# A nanobody against the surface loops of a putative L-PSP endoribonuclease

A loop threonine, gripped by both framework and CDR2 residues of the starting nanobody, marked the binding site on the target, a putative endoribonuclease L-PSP from Micrococcales. Every structure described here, and every gain, loss or lack of change, was computed rather than measured.

Target sequence: MSGAEFRNVDALGATYGAYSHLAEVNGVVYSSGIGPFDAATGSIPEGITAQAEAVVDNLERGLADVGLTLRDVVKVTVIIEDFAVNFPAVNAVYARRFPQPYPVRTVLGAALPGPLVAMDITAVRPQPGRGGNKETDSTQEEK

Starting nanobody (VHH): EVQLVESGGGVVQPGGSLRLSCVASRITYKLWFMAWYRQTPGNQRDWLATIFFEGGALYADSVKGRFTVSRDNAKNTVYLQMNSLRPEDTALYYCRDLGRQYWGQGTLVTVSS

Computed backbone of the complex, before any changes:
Amino acid sequence: MSGAEFRNVDALGATYGAYSHLAEVNGVVYSSGIGPFDAATGSIPEGITAQAEAVVDNLERGLADVGLTLRDVVKVTVIIEDFAVNFPAVNAVYARRFPQPYPVRTVLGAALPGPLVAMDITAVRPQPGRGGNKETDSTQEEK
Amino acid sequence: EVQLVESGGGVVQPGGSLRLSCVASRITYKLWFMAWYRQTPGNQRDWLATIFFEGGALYADSVKGRFTVSRDNAKNTVYLQMNSLRPEDTALYYCRDLGRQYWGQGTLVTVSS
Repeated sequence: MSGAEFRNVDALGATYGAYSHLAEVNGVVYSSGIGPFDAATGSIPEGITAQAEAVVDNLERGLADVGLTLRDVVKVTVIIEDFAVNFPAVNAVYARRFPQPYPVRTVLGAALPGPLVAMDITAVRPQPGRGGNKETDSTQEEK
Repeated sequence: EVQLVESGGGVVQPGGSLRLSCVASRITYKLWFMAWYRQTPGNQRDWLATIFFEGGALYADSVKGRFTVSRDNAKNTVYLQMNSLRPEDTALYYCRDLGRQYWGQGTLVTVSS
């Protein structure tokens, strides 16, 4: 058995092929490619901006299942069909929805089987207390 | 523009079966993410089933266990197998391309006792 925990997220619906929604290994969470699908029906919203919003909403749903948010994301891969036409709208949604500082990012153009945009992420679970410096007497500039 | 064409509707007795087919008007247009809906007069179209490009499927509760969506990639065709039909399944049935939002013209299914 690998050291990874694989899971499917109910809020994302059933997996529709040979993949899991998430994998976690040593506090690092990887997602599958996340499309703009409605979990109950598989429908896709009309238009690139609405699809980009739906992808980010689905990323948030996946992260919430493991107690994380977009703030925990360190790497994003963005896949865009018809890149030259669609990148400006996808990027506008992305820049607004992801918190700063932005995660590292790869953006590429590819044909997608239905959606115009998809994303995957890598997130890192915070490890409170591991560093041992979470205290009130952190104001050491006097000394 | 791509047109989706449903076929296979007809009149059937309660308890009977029908298989609907959906093809694109352009032979090269790939049917990646497809859904089936049905509509009775005066009502909204009701979602029934979705089939994804890798073969996974979703079903509305009202048809689970009786309807099966499938695909034949060699024929570029999506199917809806309807078993154990009841009078309340009488409707106009549509396929829909979920990625591009195209609708078909519909095929009529009548289940009469």

Residues were numbered sequentially along each chain, not by an antibody scheme. The binder's W47, T50 and L58 met that threonine, the target's T41. Binder residues W32 and F33 lay against target P113, F37 and P115, while CDR2 reached target Y16 to A18 and CDR3 reached target S43, I44 and E81. Each mutant was built from the best design so far, the incumbent, and compared with it.

## CDR2 and the charged contact of CDR3

The mutation G to V at position 56 was predicted to boost binding. In CDR2, the glycine had only grazed the target's Y16, whereas valine packed against it. A small branched side chain probably supplied nonpolar surface for the aromatic ring that glycine could not offer. This mutant became the incumbent.

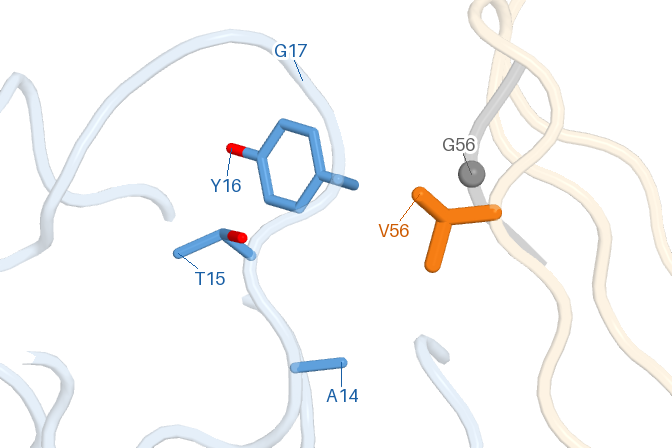
G to V at position 56 beside target A14, T15, Y16 and G17, with the old side chain in gray, the new one in orange and target residues in blue. Throughout, dashed lines are the polar contacts of just the one model drawn; some don't hold up in repeat predictions, and the text doesn't count them.

Changing R to T at position 100 made the nanobody far less likely to bind, by the model. The CDR3 arginine had formed a salt bridge with the target's E81, and without it no reliable complex was obtained. Threonine is short and uncharged, so it presumably could neither reach nor complement the carboxylate. R100 was kept.

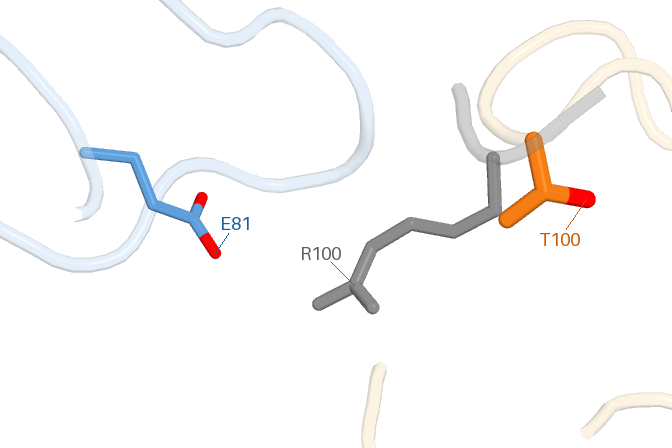
R to T at position 100, shown with target E81.

## The aromatic core and the backbone contacts

A mutant combining F to Q at position 33 with F to L at position 52 was expected to be a much weaker binder. In CDR1, F33 had rested on target F37 and P113 to P115, and in CDR2, F52 had rested on target Y16 and F37. The model could not place the mutant with confidence. Removing both rings from a largely nonpolar patch was a plausible cause, but the mutations could not be judged separately.

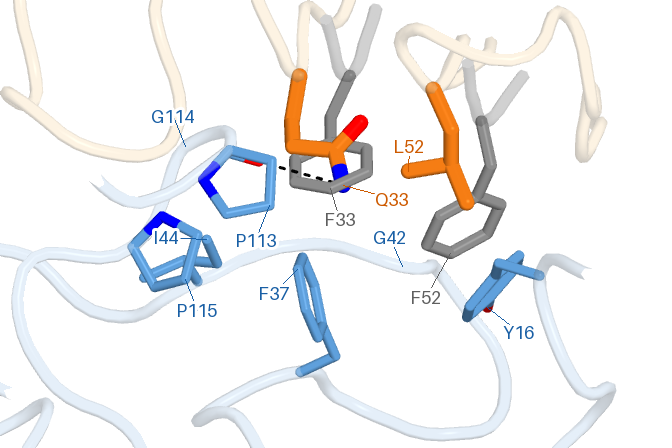
F to Q at position 33 and F to L at position 52, with target Y16, F37, G42, I44 and P113 to P115.

Together, T to I at position 50 and Q to N at position 101 were predicted to diminish binding sharply. The binder's T50 had hydrogen-bonded to the backbone of target T41. Its Q101 had bonded to the backbone of target I44 and P45 and leaned on E46. Isoleucine lacks a hydroxyl and asparagine has a shorter reach than glutamine, so either might have accounted for the lack of a dependable pose.

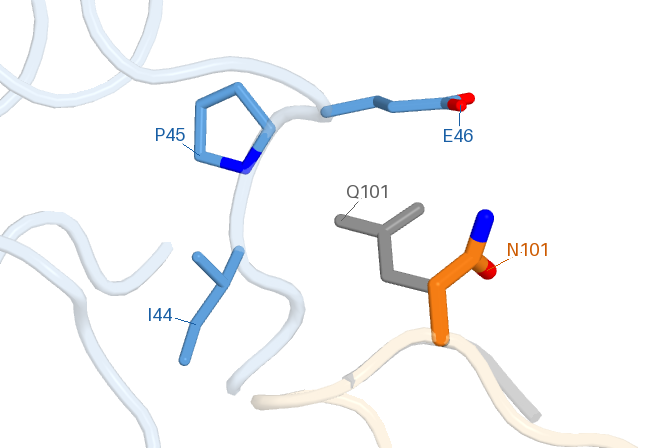
Q to N at position 101, laid onto the earlier design's pose, with target I44, P45 and E46.

The mutation E to D at position 54 was expected to reduce affinity. The CDR2 glutamate had packed on target G17 and hydrogen-bonded to the backbone of A18. Aspartate bonded to the G17 backbone instead and lay against Y16, while the binder's V56 lost its packing on that tyrosine. Since the charge was unchanged, side-chain length appeared to matter.

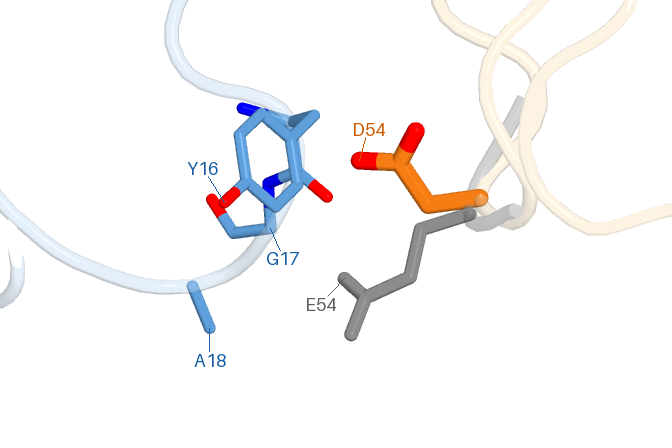
E to D at position 54, with target Y16, G17 and A18.

## Along the T41 loop

Replacing L with M at position 98 left predicted binding essentially unchanged. Both side chains packed on the target's S43 from CDR3, as might be anticipated for nonpolar residues of similar size. The binder's F33 lost contact with target P115 at no evident cost. The incumbent retained its leucine.

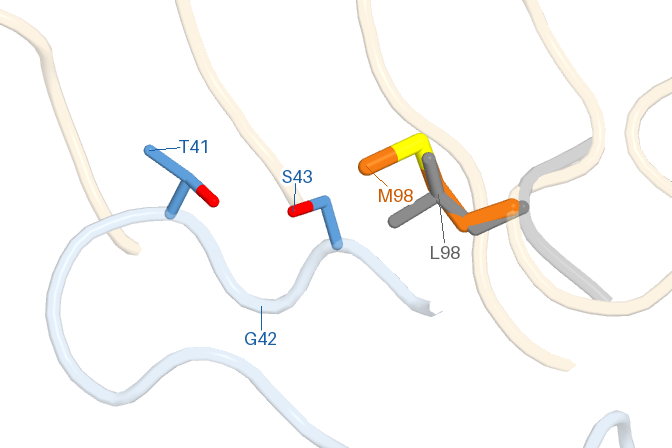
L to M at position 98, with target T41, G42 and S43.

The mutation L to P at position 58 was expected to hurt severely. The CDR2 leucine had packed against target T41, and the proline mutant had no convincing placement on the target. Proline shortens the side chain and constrains the backbone, either of which could have disturbed this contact.

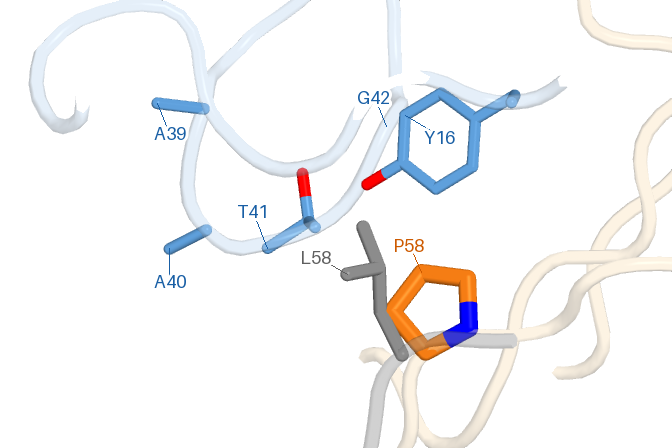
L to P at position 58, with target Y16 and A39 to G42.

Tested alone, T to I at position 50 gave what was expected to be a far weaker binder. Isoleucine kept the branching of threonine but added bulk and could not hydrogen-bond to the target's T41 backbone, and the complex again became uncertain. This mutation was thus sufficient to explain the earlier double mutant, leaving the effect of asparagine at position 101 unresolved.

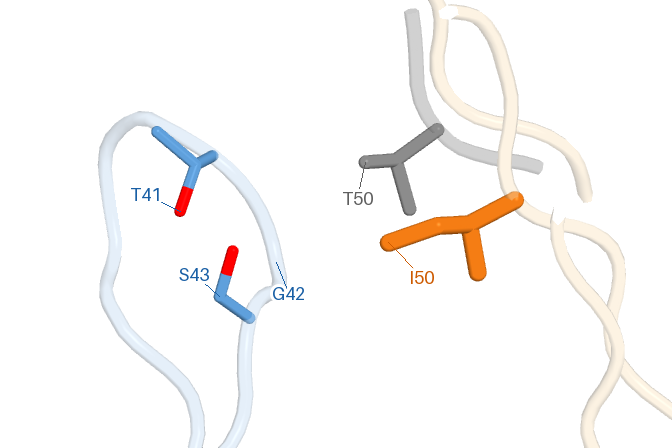
T to I at position 50, with target T41, G42 and S43.

With F to A at position 33 and L to P at position 98, the nanobody was much less likely to bind, by the model. The original residues had covered target F37, P113 to P115 and S43, and no trustworthy pose emerged after their replacement. Alanine removed most of a side chain and proline may have distorted CDR3, but their shares in the result were unknown.

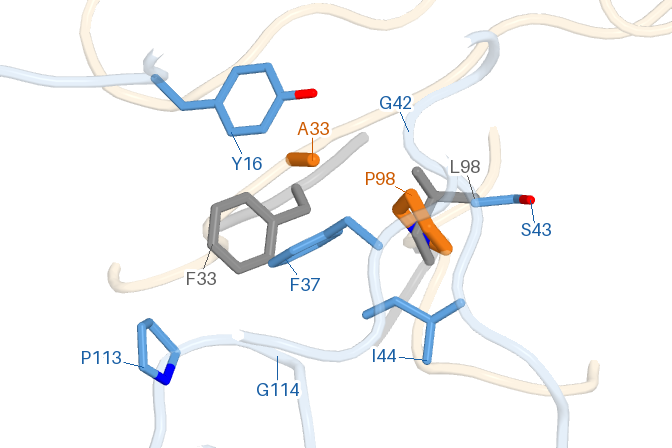
F to A at position 33 and L to P at position 98, with target Y16, F37, G42 to I44, P113 and G114.

## CDR2 at the Y16 and T41 loops

The mutation E to F at position 54 was predicted to diminish binding. Phenylalanine preserved the packing on target G17, but its ring could not replace the hydrogen bond to the A18 backbone. Nonpolar bulk seemed a poor substitute for a polar group at this spot.

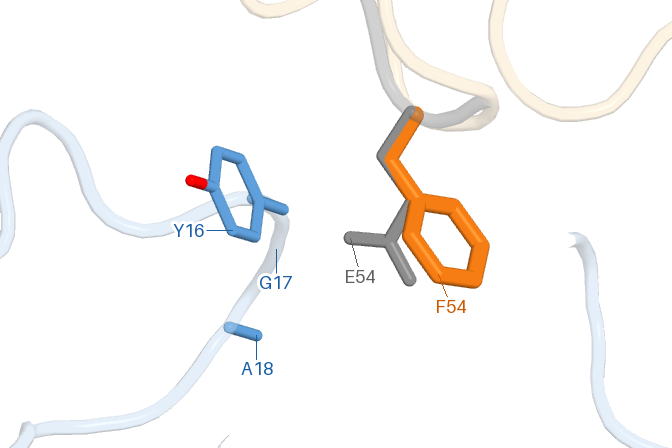
E to F at position 54, with target Y16, G17 and A18.

A mutant carrying E to S at position 54 was likewise expected to be a weaker binder. Serine hydrogen-bonded to the backbone of target Y16, giving up both the G17 packing and the A18 bond. Aspartate, phenylalanine and serine had all lost the bond to A18, which suggested that glutamate was favored for its ability to reach that residue. E54 stayed in place.

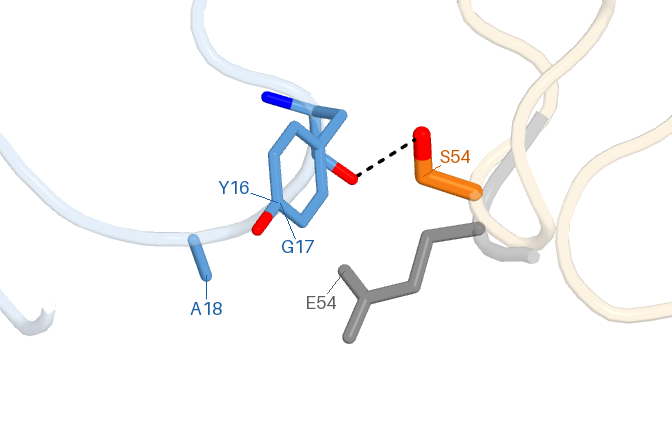
E to S at position 54, with target Y16, G17 and A18.

Changing L to Y at position 58 was expected to reduce affinity. Leucine had packed only on target T41, whereas tyrosine spread across A40, T41 and G42. The binder's T50 also gained packing on target G42, and its L98 on I44. These broader contacts did not explain the decline, and leucine was retained.

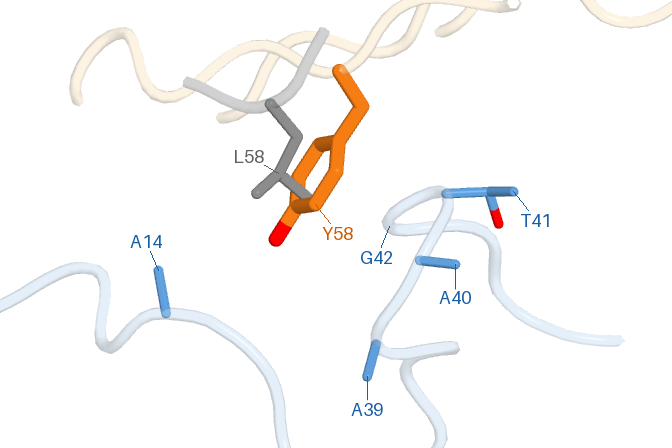
L to Y at position 58, with target A14 and A39 to G42.

## CDR1 and CDR3 near E81 and G114

The pairing of F to L at position 33 with R to D at position 100 was predicted to diminish binding drastically. It removed the ring lying on target F37 and P113 to P115, and put a negative charge where arginine had paired with target E81. The mutant could not be docked reliably. Losing the arginine had already been very costly alone, so the result said little about leucine at position 33.

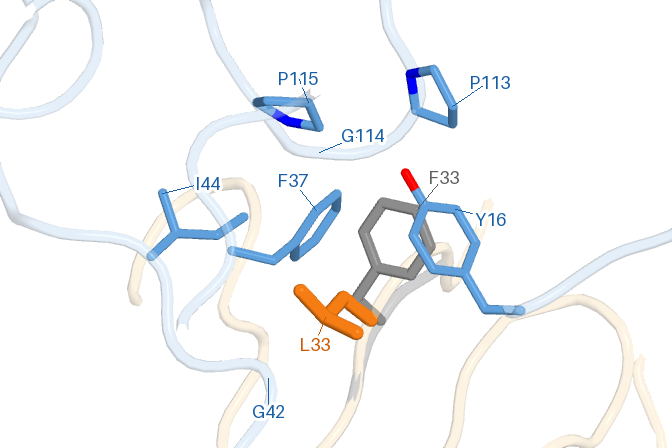
F to L at position 33, laid onto the earlier design's pose, with target Y16, F37, G42, I44 and P113 to P115.

The pairing of L to Y at position 98 with G to H at position 99 was predicted to enhance affinity. Tyrosine extended the leucine's packing on target S43 to include I44. The glycine had merely brushed target I44 and G114, whereas histidine packed on G114 and hydrogen-bonded to E81 and to the backbone of L112 and G114. The binder's R100 gained a salt bridge with target D82, although F33 lost its packing on P113.

Histidine's ring, which can both donate and accept hydrogen bonds, seemed well matched to these polar partners, but this mutant alone could not divide the credit. Both mutations entered the incumbent.

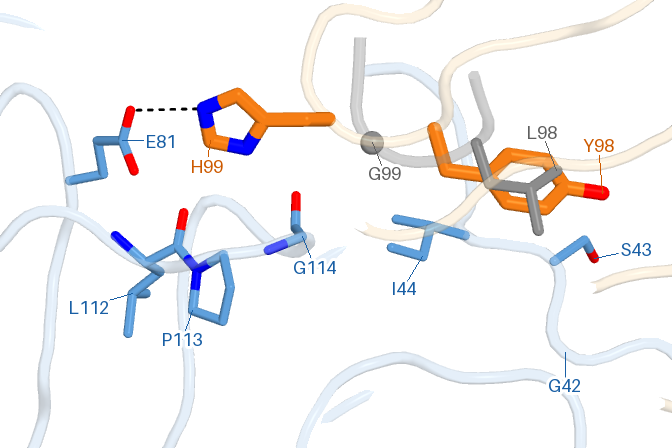
L to Y at position 98 and G to H at position 99, with target G42 to I44, E81 and L112 to G114.

The mutation F to V at position 33 was expected to help greatly. Phenylalanine had been packing on target F37 and G114, while valine made only light contact with F37, G42, P113 and G114. The binder's W32 gained packing on target G114, and H99 lost its bond to the L112 backbone.

The contacts did not readily account for so large a gain, though a smaller residue may have relieved crowding beside the enlarged CDR3. The earlier replacements of F33 had all come with a second mutation, so none had shown that the ring was required. V33 was carried forward.

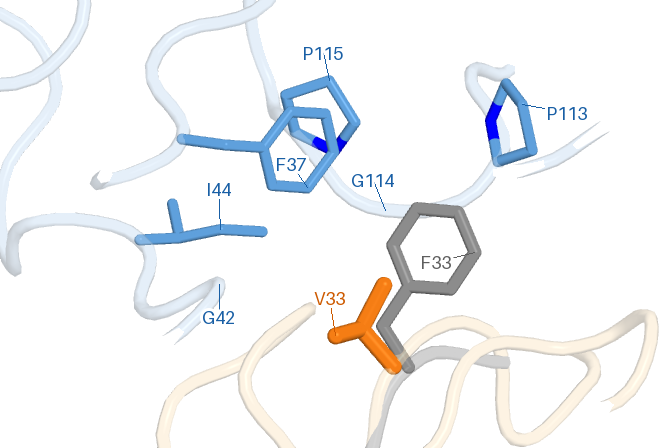
F to V at position 33, with target F37, G42, I44 and P113 to P115.

## Nonpolar contacts beside T41 and S43

With L to F at position 58, the design was far less likely to bind, by the model. Leucine had still been packing on target T41, and its replacement left no credible pose. Alongside the proline and tyrosine mutants, this suggested that the position depended on the shape of leucine, since nonpolar character and extra bulk had not sufficed.

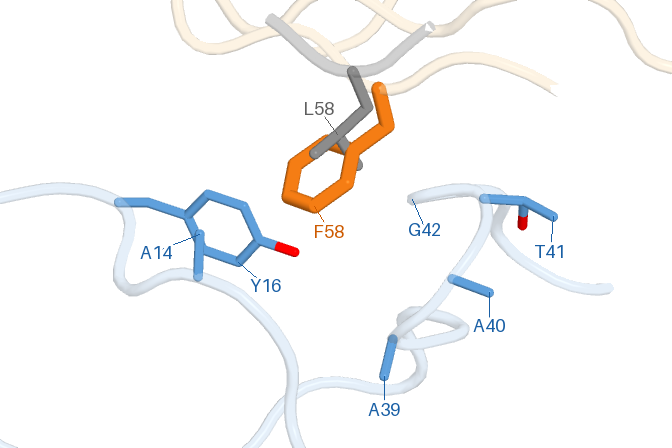
L to F at position 58, with target A14, Y16 and A39 to G42.

Reverting Y to L at position 98 was expected to hurt. Tyrosine had packed on target S43 and I44, but leucine kept only I44. The binder's W32 also lost its packing on target G114, and Q101 lost its bond to the P45 backbone. With H99 and V33 present, tyrosine therefore made a contribution of its own, perhaps by steadying neighboring contacts, and it was kept.

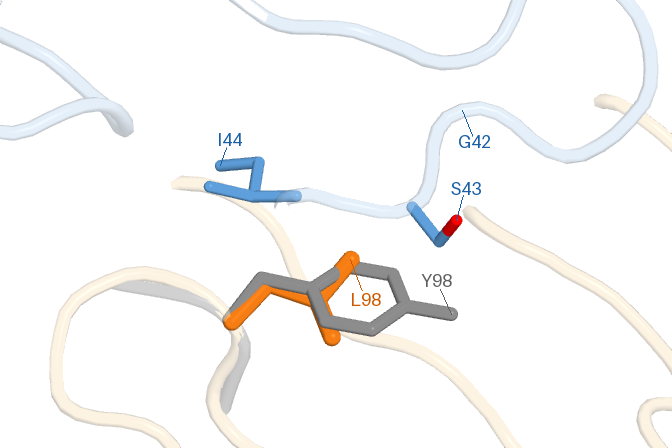
Y to L at position 98, with target G42, S43 and I44.

## What the target favored

The best design carried F to V at position 33, G to V at position 56, L to Y at position 98 and G to H at position 99. It was expected to be a far stronger binder than the starting nanobody, and its interface was modelled with confidence.

Final nanobody: EVQLVESGGGVVQPGGSLRLSCVASRITYKLWVMAWYRQTPGNQRDWLATIFFEGVALYADSVKGRFTVSRDNAKNTVYLQMNSLRPEDTALYYCRDYHRQYWGQGTLVTVSS

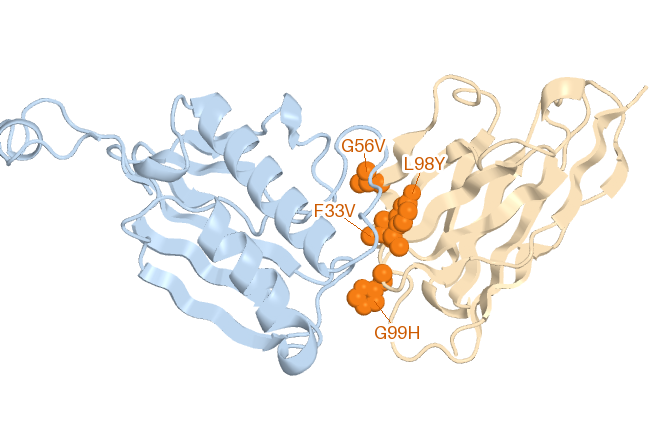
The final complex, with the target in pale blue, the binder in pale orange and side chains that differ from the start as orange spheres.

The predictions favored a close fit around target T41, with the hydroxyl of binder T50 bonded to its backbone and L58 and W47 packed against it. At target Y16 they favored valine over glycine at binder position 56, beside the ring of F52, with the long polar side chain of E54 nearby. Near target P113 and G114, the preferred arrangement was W32 next to a small valine at position 33.

In CDR3, the model favored tyrosine at position 98 over target S43 and I44, and arginine at position 100 facing the acidic E81 and D82. The binder's H99 bonded to target E81 and the G114 backbone, its Q101 to the I44 and P45 backbone, and its R96 paired with E46, although none of these three residues was tested alone.

The predictions argued against removing the positive charge at position 100, exchanging the hydroxyl at position 50 for nonpolar bulk, placing a shorter or aromatic residue at position 54, and introducing proline or an aromatic ring at position 58.